The target was a putative quinol monooxygenase from Microbacteriaceae, possibly one domain of it: MPTEIITLTVQPGRRAEFLQKVAETGPAYLAQPGVQSARFFTQIDDDDSVLGVIDWASKADLEAAVASPAGQSFLGAIGPLLAGAPAMRLGEAVPA

The starting binder was this nanobody: DVQLVESGGGLVQPGGSLRLSCAYSGSITNFDIVDWYRQAPGKERELVAGIKRDKITGADSTNYADSVKGRFTISRDSAKNTVYLQMNSLKPEDTAVYYCNAIYYDEDVFLNYWGQGTQVTVSS

Modelled complex:
Amino acid sequence: MPTEIITLTVQPGRRAEFLQKVAETGPAYLAQPGVQSARFFTQIDDDDSVLGVIDWASKADLEAAVASPAGQSFLGAIGPLLAGAPAMRLGEAVPA
Amino acid sequence: DVQLVESGGGLVQPGGSLRLSCAYSGSITNFDIVDWYRQAPGKERELVAGIKRDKITGADSTNYADSVKGRFTISRDSAKNTVYLQMNSLKPEDTAVYYCNAIYYDEDVFLNYWGQGTQVTVSS
Repeated sequence: MPTEIITLTVQPGRRAEFLQKVAETGPAYLAQPGVQSARFFTQIDDDDSVLGVIDWASKADLEAAVASPAGQSFLGAIGPLLAGAPAMRLGEAVPA
Repeated sequence: DVQLVESGGGLVQPGGSLRLSCAYSGSITNFDIVDWYRQAPGKERELVAGIKRDKITGADSTNYADSVKGRFTISRDSAKNTVYLQMNSLKPEDTAVYYCNAIYYDEDVFLNYWGQGTQVTVSS
């Protein structure tokens, strides 16, 4: 089960607004098939960064959700608040 | 560590009633939004009912899909860390897997968790 790790650089001074926008517009995207959890955090010691962690049932589900109307609508809603392209990595969970 | 567990699903005749429970436990117990979704075979997951806490007043507000208004009631028991969906006057069209979704957010975090789902079958 892949974990998506995201770093988002937000326009200066707009990080709280960004998280509010995620709360307002993200639920439809995060209801797409295969989402198991999604967590976004303000980064400590970087006032312009948000960290995201999304657990997916499969990589195919992630790809379909991003391509979906809900996914595109979400990305379009948060895009104006970003200062640059999101950095995203996928990993598999390793048992401790 | 957060866990959502749905229960109360089953087989019921048309016109019958069921009450679903979404019990949550772990490091977060004061969720701002708890929603019930459902997914019928071959269909997309759809919002059925939601309960939202006002961040300022603490008061709950509810919303419902048009297809269930007047038949379904969502409620929260904060002392039990549980949200209920009372489903009355059930129809074959209500047959689906029902999922609980819980959201906590503030100025620093947004957290969204899903349960595993519970099957509701309304046979005609």

The site combined a helical patch of the target (Leu19, Val22, Ala23, Pro27, Leu30, Ala31) with Val35 and the strand from Gln36 to Thr42. The nanobody's CDR3 and adjoining framework Trp114 ran along that strand, pairing with it through backbone hydrogen bonds. Nanobody numbering is sequential rather than Kabat or IMGT, and all mutations are in the binder. Every structure and binding verdict here came from prediction, not measurement.

## Step 1: Asp108 to Asn

Mutating Asp108 to Asn in CDR3 was predicted to make a much looser binder than the starting design. Asp108 had hydrogen-bonded to target Thr42 through both backbone and side chain. Asn is similar in size but uncharged, and the variant could not be placed reliably on the target. The contacts did not explain so large a loss.

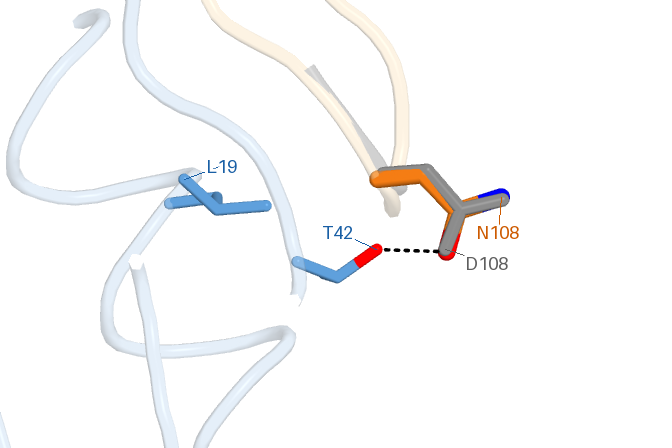
Asp108 to Asn near target Leu19 and Thr42, with the old side chain gray, the new one orange and target residues blue. Each close-up shows one of several predicted models, with close polar atoms joined by dashes; a bond that most other predictions lack is treated as absent in the text.

## Step 2: Leu111 to Phe, Asn112 to Leu

With Leu111 to Phe and Asn112 to Leu, both in CDR3, the modelled complex was tighter. Phe111 lay against target Arg39 and Phe41, as Leu had, and a ring can suit both an arginine and another aromatic. Leu112 lost the packing against target Ala38 but kept the backbone bond to it, and presented a nonpolar side chain to target Leu30. Either mutation could have helped, and both were carried forward.

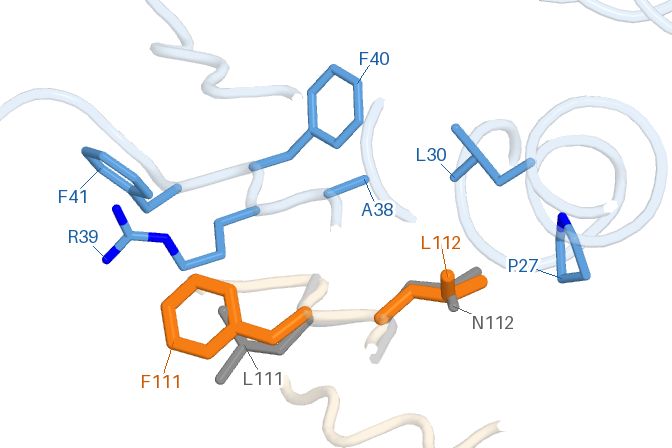
Leu111 to Phe and Asn112 to Leu beside target Leu30, Ala38, Arg39 and Phe41.

## Step 3: Asp108 to Tyr, Leu112 to Asn

The predicted interface for Asp108 to Tyr with Leu112 back to Asn was far worse than that of the best design so far. Tyr108 bonded to target Thr42 through its backbone only, while Asn112 made the same contacts as Leu. Returning a polar amide to target Leu30 may have been costly, but the two effects could not be separated. Neither mutation was kept.

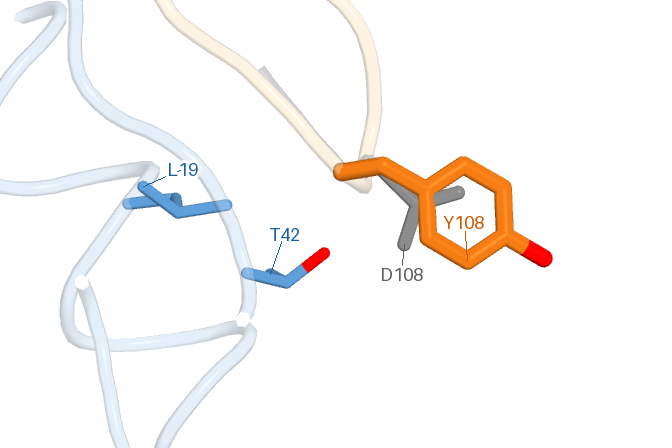
Asp108 to Tyr near target Leu19 and Thr42.

## Step 4: Val109 to Asn, Leu112 to Phe

When Val109 to Asn in CDR3 and Leu112 to Phe were introduced, predicted binding declined sharply. Val109 had rested on target Phe41 and Leu112 on target Leu30, but now no convincing complex emerged. Making the first contact polar or the second bulkier could each have been responsible, and both mutations were dropped.

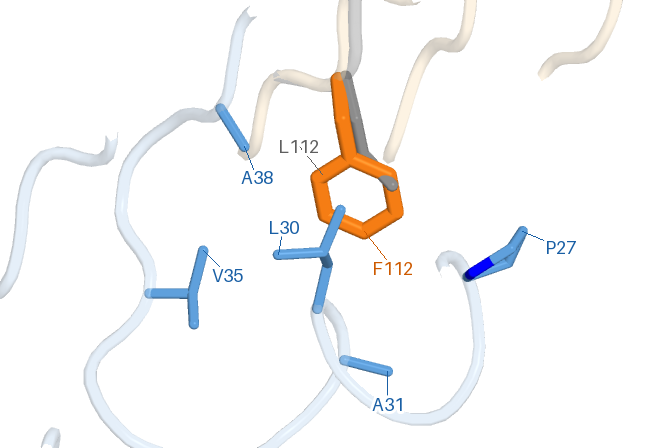
Leu112 to Phe near target Pro27, Leu30, Ala31 and Ala38.

## Step 5: Leu112 to Tyr

For Leu112 to Tyr alone, the computed verdict was a badly impaired binder. Again the binding mode was uncertain. Leu had touched target Leu30 while its backbone paired with target Ala38, and a large ring may not have fitted between helix and strand. Leu stayed.

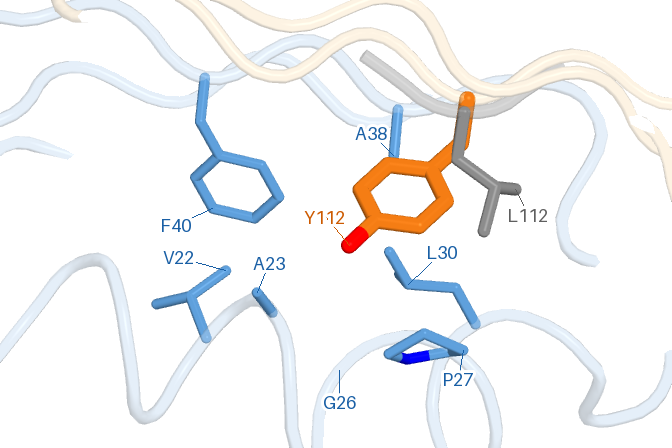
Leu112 to Tyr among target Pro27, Leu30, Ala38 and Phe40.

## Step 6: Leu112 to Ile

Leu112 to Ile was predicted to leave the binder much looser than the best design so far. Ile kept the contacts with target Leu30 and Ala38, and the binder's Arg45 even gained a hydrogen bond to the backbone of target Ala31, so the contacts did not account for the drop. Ile branches closer to the backbone than Leu, which suggested that shape mattered as well as hydrophobicity. It was discarded.

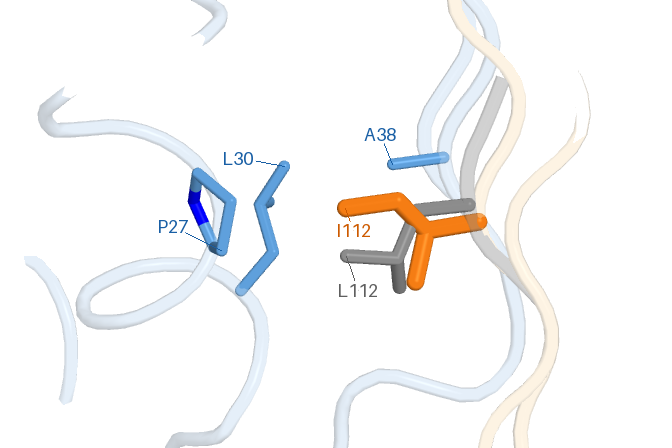
Leu112 to Ile beside target Pro27, Leu30 and Ala38.

## Step 7: Leu112 to Ile, Tyr113 to Phe

With Leu112 to Ile and Tyr113 to Phe in CDR3, the modelled complex was weaker. Ile112 again matched Leu's contacts, and Phe113 covered target Ser37 and Arg39 without needing Tyr's hydroxyl. The loss was smaller than with Ile112 alone, so Phe113 may have offset some of it, but the pair was not kept.

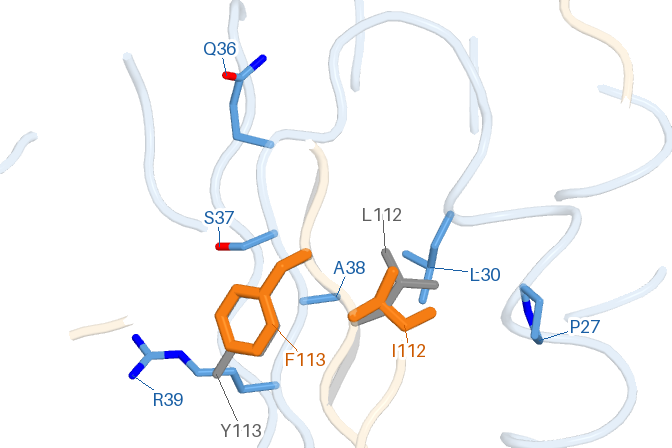
Leu112 to Ile and Tyr113 to Phe near target Leu30, Ser37, Ala38 and Arg39.

## Step 8: Asp108 to Met

The predicted interface for Asp108 to Met was about equal to that of the best design so far. Met gave up the side-chain hydrogen bond to target Thr42 and held that residue through its backbone. Neither the charge nor the side-chain bond therefore seemed essential, which left the Asn result unexplained. With no gain, Asp remained.

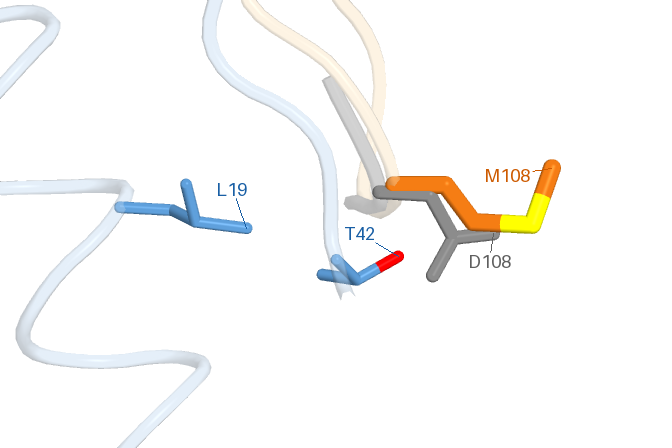
Asp108 to Met near target Leu19 and Thr42.

## Step 9: Ile33 to Thr

When Ile33 to Thr was introduced in CDR1, predicted binding improved. Neither residue made a lasting contact with the target, so any explanation had to be indirect. The smaller, more polar Thr might have influenced how CDR3 sat against the rest of the nanobody. It was carried forward.

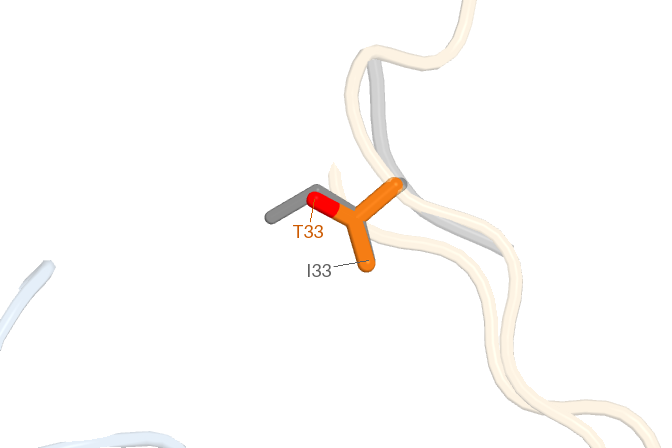
Ile33 to Thr, with no target residue close enough to be drawn.

## Step 10: Val109 to Phe

For Val109 to Phe, the computed verdict was a roughly equivalent binder. The ring leaned on target Phe41 as Val had, while neighbouring Asp108 retained only its backbone-to-backbone bond with target Thr42. Any benefit from the larger side chain may have been cancelled by those lost hydrogen bonds. Val stayed.

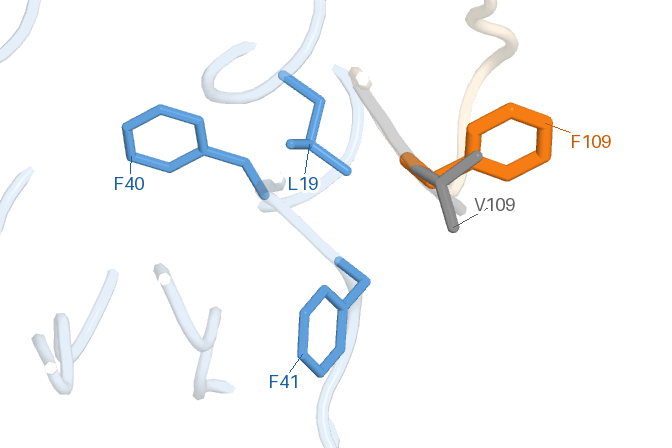
Val109 to Phe near target Leu19, Phe40 and Phe41.

## Step 11: Phe110 to Leu, Tyr113 to Trp

Phe110 to Leu with Tyr113 to Trp, both in CDR3, was predicted to give a far looser binder. Phe110 had nestled among target Val22, Ala23, Pro27 and Phe40, and Tyr113 had covered target Ser37 and Arg39. The variant had no dependable placement. Leu may have underfilled the hydrophobic patch, or Trp may have been too large, and both were dropped.

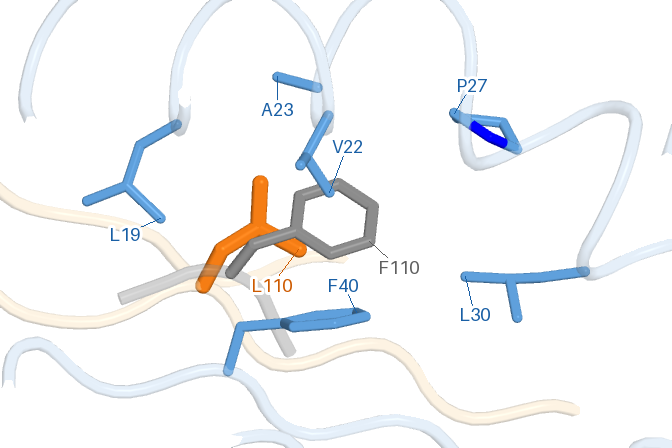
Phe110 to Leu among target Val22, Ala23, Pro27 and Phe40.

## Step 12: Phe110 to Ile, Tyr113 to Asp

With Phe110 to Ile and Tyr113 to Asp, the modelled complex was much weaker. No trustworthy binding geometry was found, even though Asp could in principle pair with target Arg39. Both rings had been removed, one from the helical patch and one from the strand, so the blame could not be assigned. Neither mutation was kept.

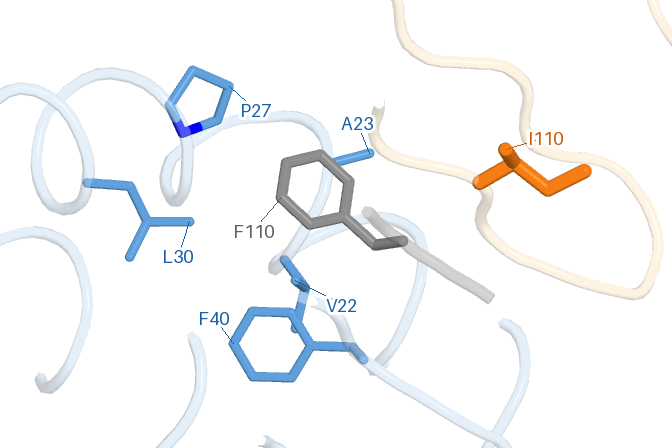
Phe110 to Ile among target Val22, Ala23, Pro27 and Phe40.

## Step 13: Tyr105 to Ser, Asp108 to Tyr

The predicted interface for Tyr105 to Ser in CDR3 with Asp108 to Tyr was better than that of the best design so far. Ser105 only grazed target Ala23, as Tyr had. Tyr108 lost Asp's side-chain bond to target Thr42 but preserved the backbone bonds. No new contact explained the gain, and neither mutation could take sole credit. Both were carried forward. Tyr108's success here made Asn112 the likelier culprit in step 3, although the backgrounds differed.

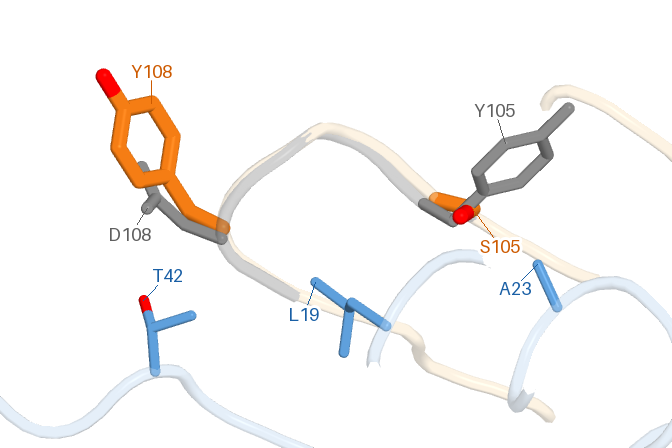
Tyr105 to Ser and Asp108 to Tyr near target Leu19, Ala23 and Thr42.

## Step 14: Phe110 to Ser, Leu112 to Val

When Phe110 to Ser and Leu112 to Val were introduced, predicted binding fell steeply. The nanobody could no longer be positioned with confidence. Both side chains had faced the target's helical patch, and shrinking them probably removed much of the nonpolar packing from Val22 to Leu30. Both mutations were discarded.

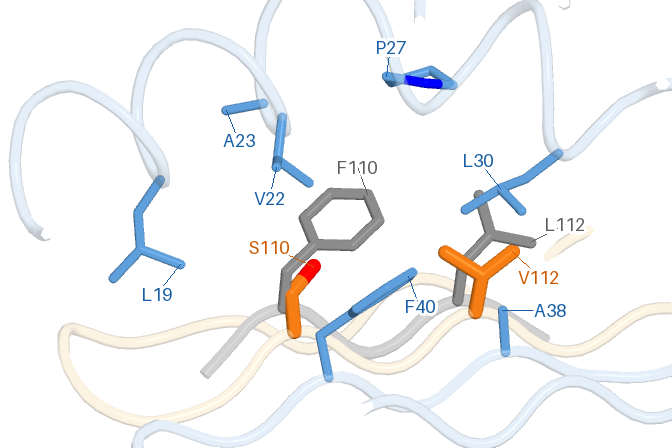
Phe110 to Ser and Leu112 to Val near target Val22, Pro27, Leu30 and Phe40.

## Step 15: Ser105 to Gln, Tyr113 to Arg

For Ser105 to Gln with Tyr113 to Arg, the computed verdict was a severely impaired binder. Gln105 settled against target Ala23 and the binder's Phe110 reached target Leu30. However, Arg113 kept only target Ser37, losing Arg39, and the binder's Phe111 came off target Phe41. Repulsion between the arginines was a plausible cause, though it was not isolated. The pair was dropped.

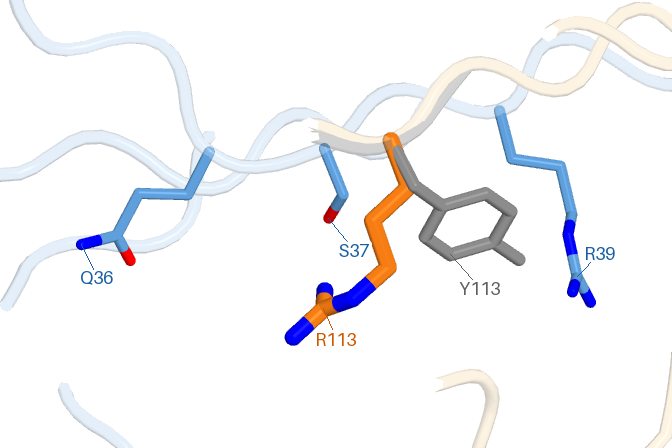
Tyr113 to Arg beside target Gln36, Ser37 and Arg39.

## Step 16: Val109 to Leu, Phe111 to Tyr

Val109 to Leu with Phe111 to Tyr was predicted to make a looser binder. Leu109 still touched target Phe41, and Tyr111 still covered target Arg39 and Phe41, so the contacts did not explain the loss. Since position 109 had tolerated Phe, the added hydroxyl at 111 was a tentative suspect. Neither mutation was kept.

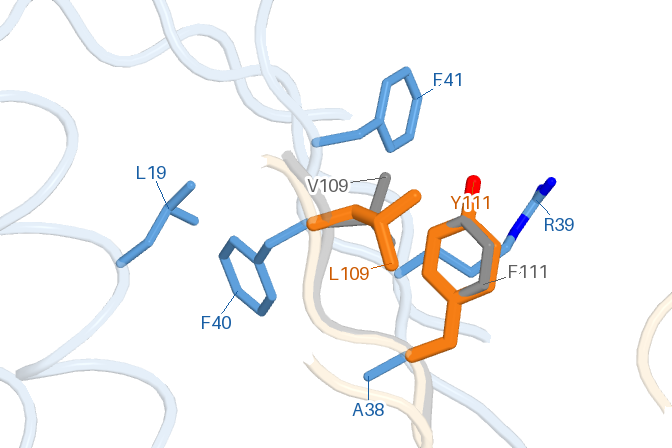
Val109 to Leu and Phe111 to Tyr near target Arg39, Phe40 and Phe41.

## Step 17: Ser105 to Tyr, Phe111 to Glu

With Ser105 back to Tyr and Phe111 to Glu, the modelled complex was far weaker. Glu111 formed a salt bridge with target Arg39 but lost target Phe41. Elsewhere in the binder, Tyr105 pressed on target Ala23, Tyr113 gained a hydrogen bond to target Arg39, and Phe110 traded target Pro27 for Leu30. The new polar contacts apparently did not repay the lost aromatic packing, though Tyr105 may also have hurt. Both were dropped.

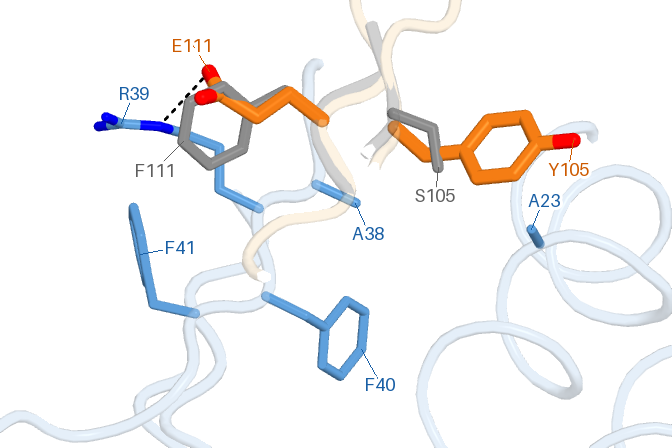
Ser105 to Tyr and Phe111 to Glu near target Ala23, Arg39 and Phe41.

## The overall design

The best design came from step 13 and carried Ile33 to Thr, Tyr105 to Ser, Asp108 to Tyr, Leu111 to Phe and Asn112 to Leu. It was predicted to bind far better than the start, with a confidently modelled interface.

Its sequence was: DVQLVESGGGLVQPGGSLRLSCAYSGSITNFDTVDWYRQAPGKERELVAGIKRDKITGADSTNYADSVKGRFTISRDSAKNTVYLQMNSLKPEDTAVYYCNAIYSDEYVFFLYWGQGTQVTVSS

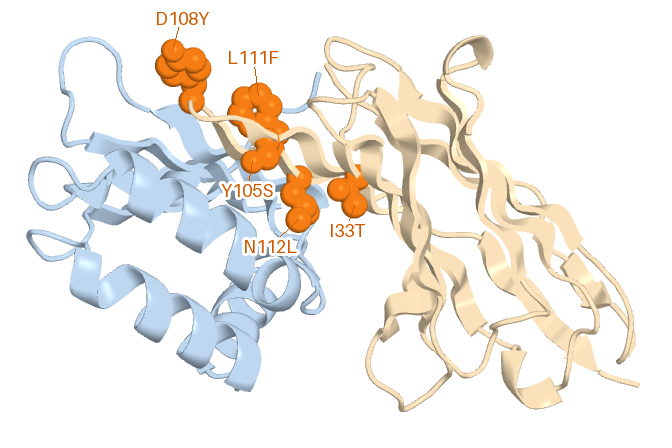
The whole final complex, with the target pale blue, the binder pale orange and side chains that differ from the start as orange spheres.

## What this target wants

The predictions favored a binder that paired with the target's strand, with backbone bonds from binder positions 108, 110, 112 and 114 to target Thr42, Phe40, Ala38 and Gln36 respectively. Toward the helical patch, they favored Phe110 and specifically Leu112, flanked by Ile103 on target Pro27 and Trp114 on target Ala31 and Val35, though those two were never varied. Across the strand, they favored a nonpolar residue at 109, Phe111 over target Arg39 and Phe41, and Tyr or possibly Phe at 113. Position 108 accepted Asp, Met or Tyr. Thr33 helped without steady contact, and the small Ser105 suited the best combination.

The predictions argued against Asn at 108 and against Ile or aromatics at 112. They also disfavored replacing Phe110 or putting charges at 111 or 113, although that evidence came only from paired mutations. Overall, well-fitted nonpolar and aromatic side chains on a paired backbone fared better in the models than added polar contacts.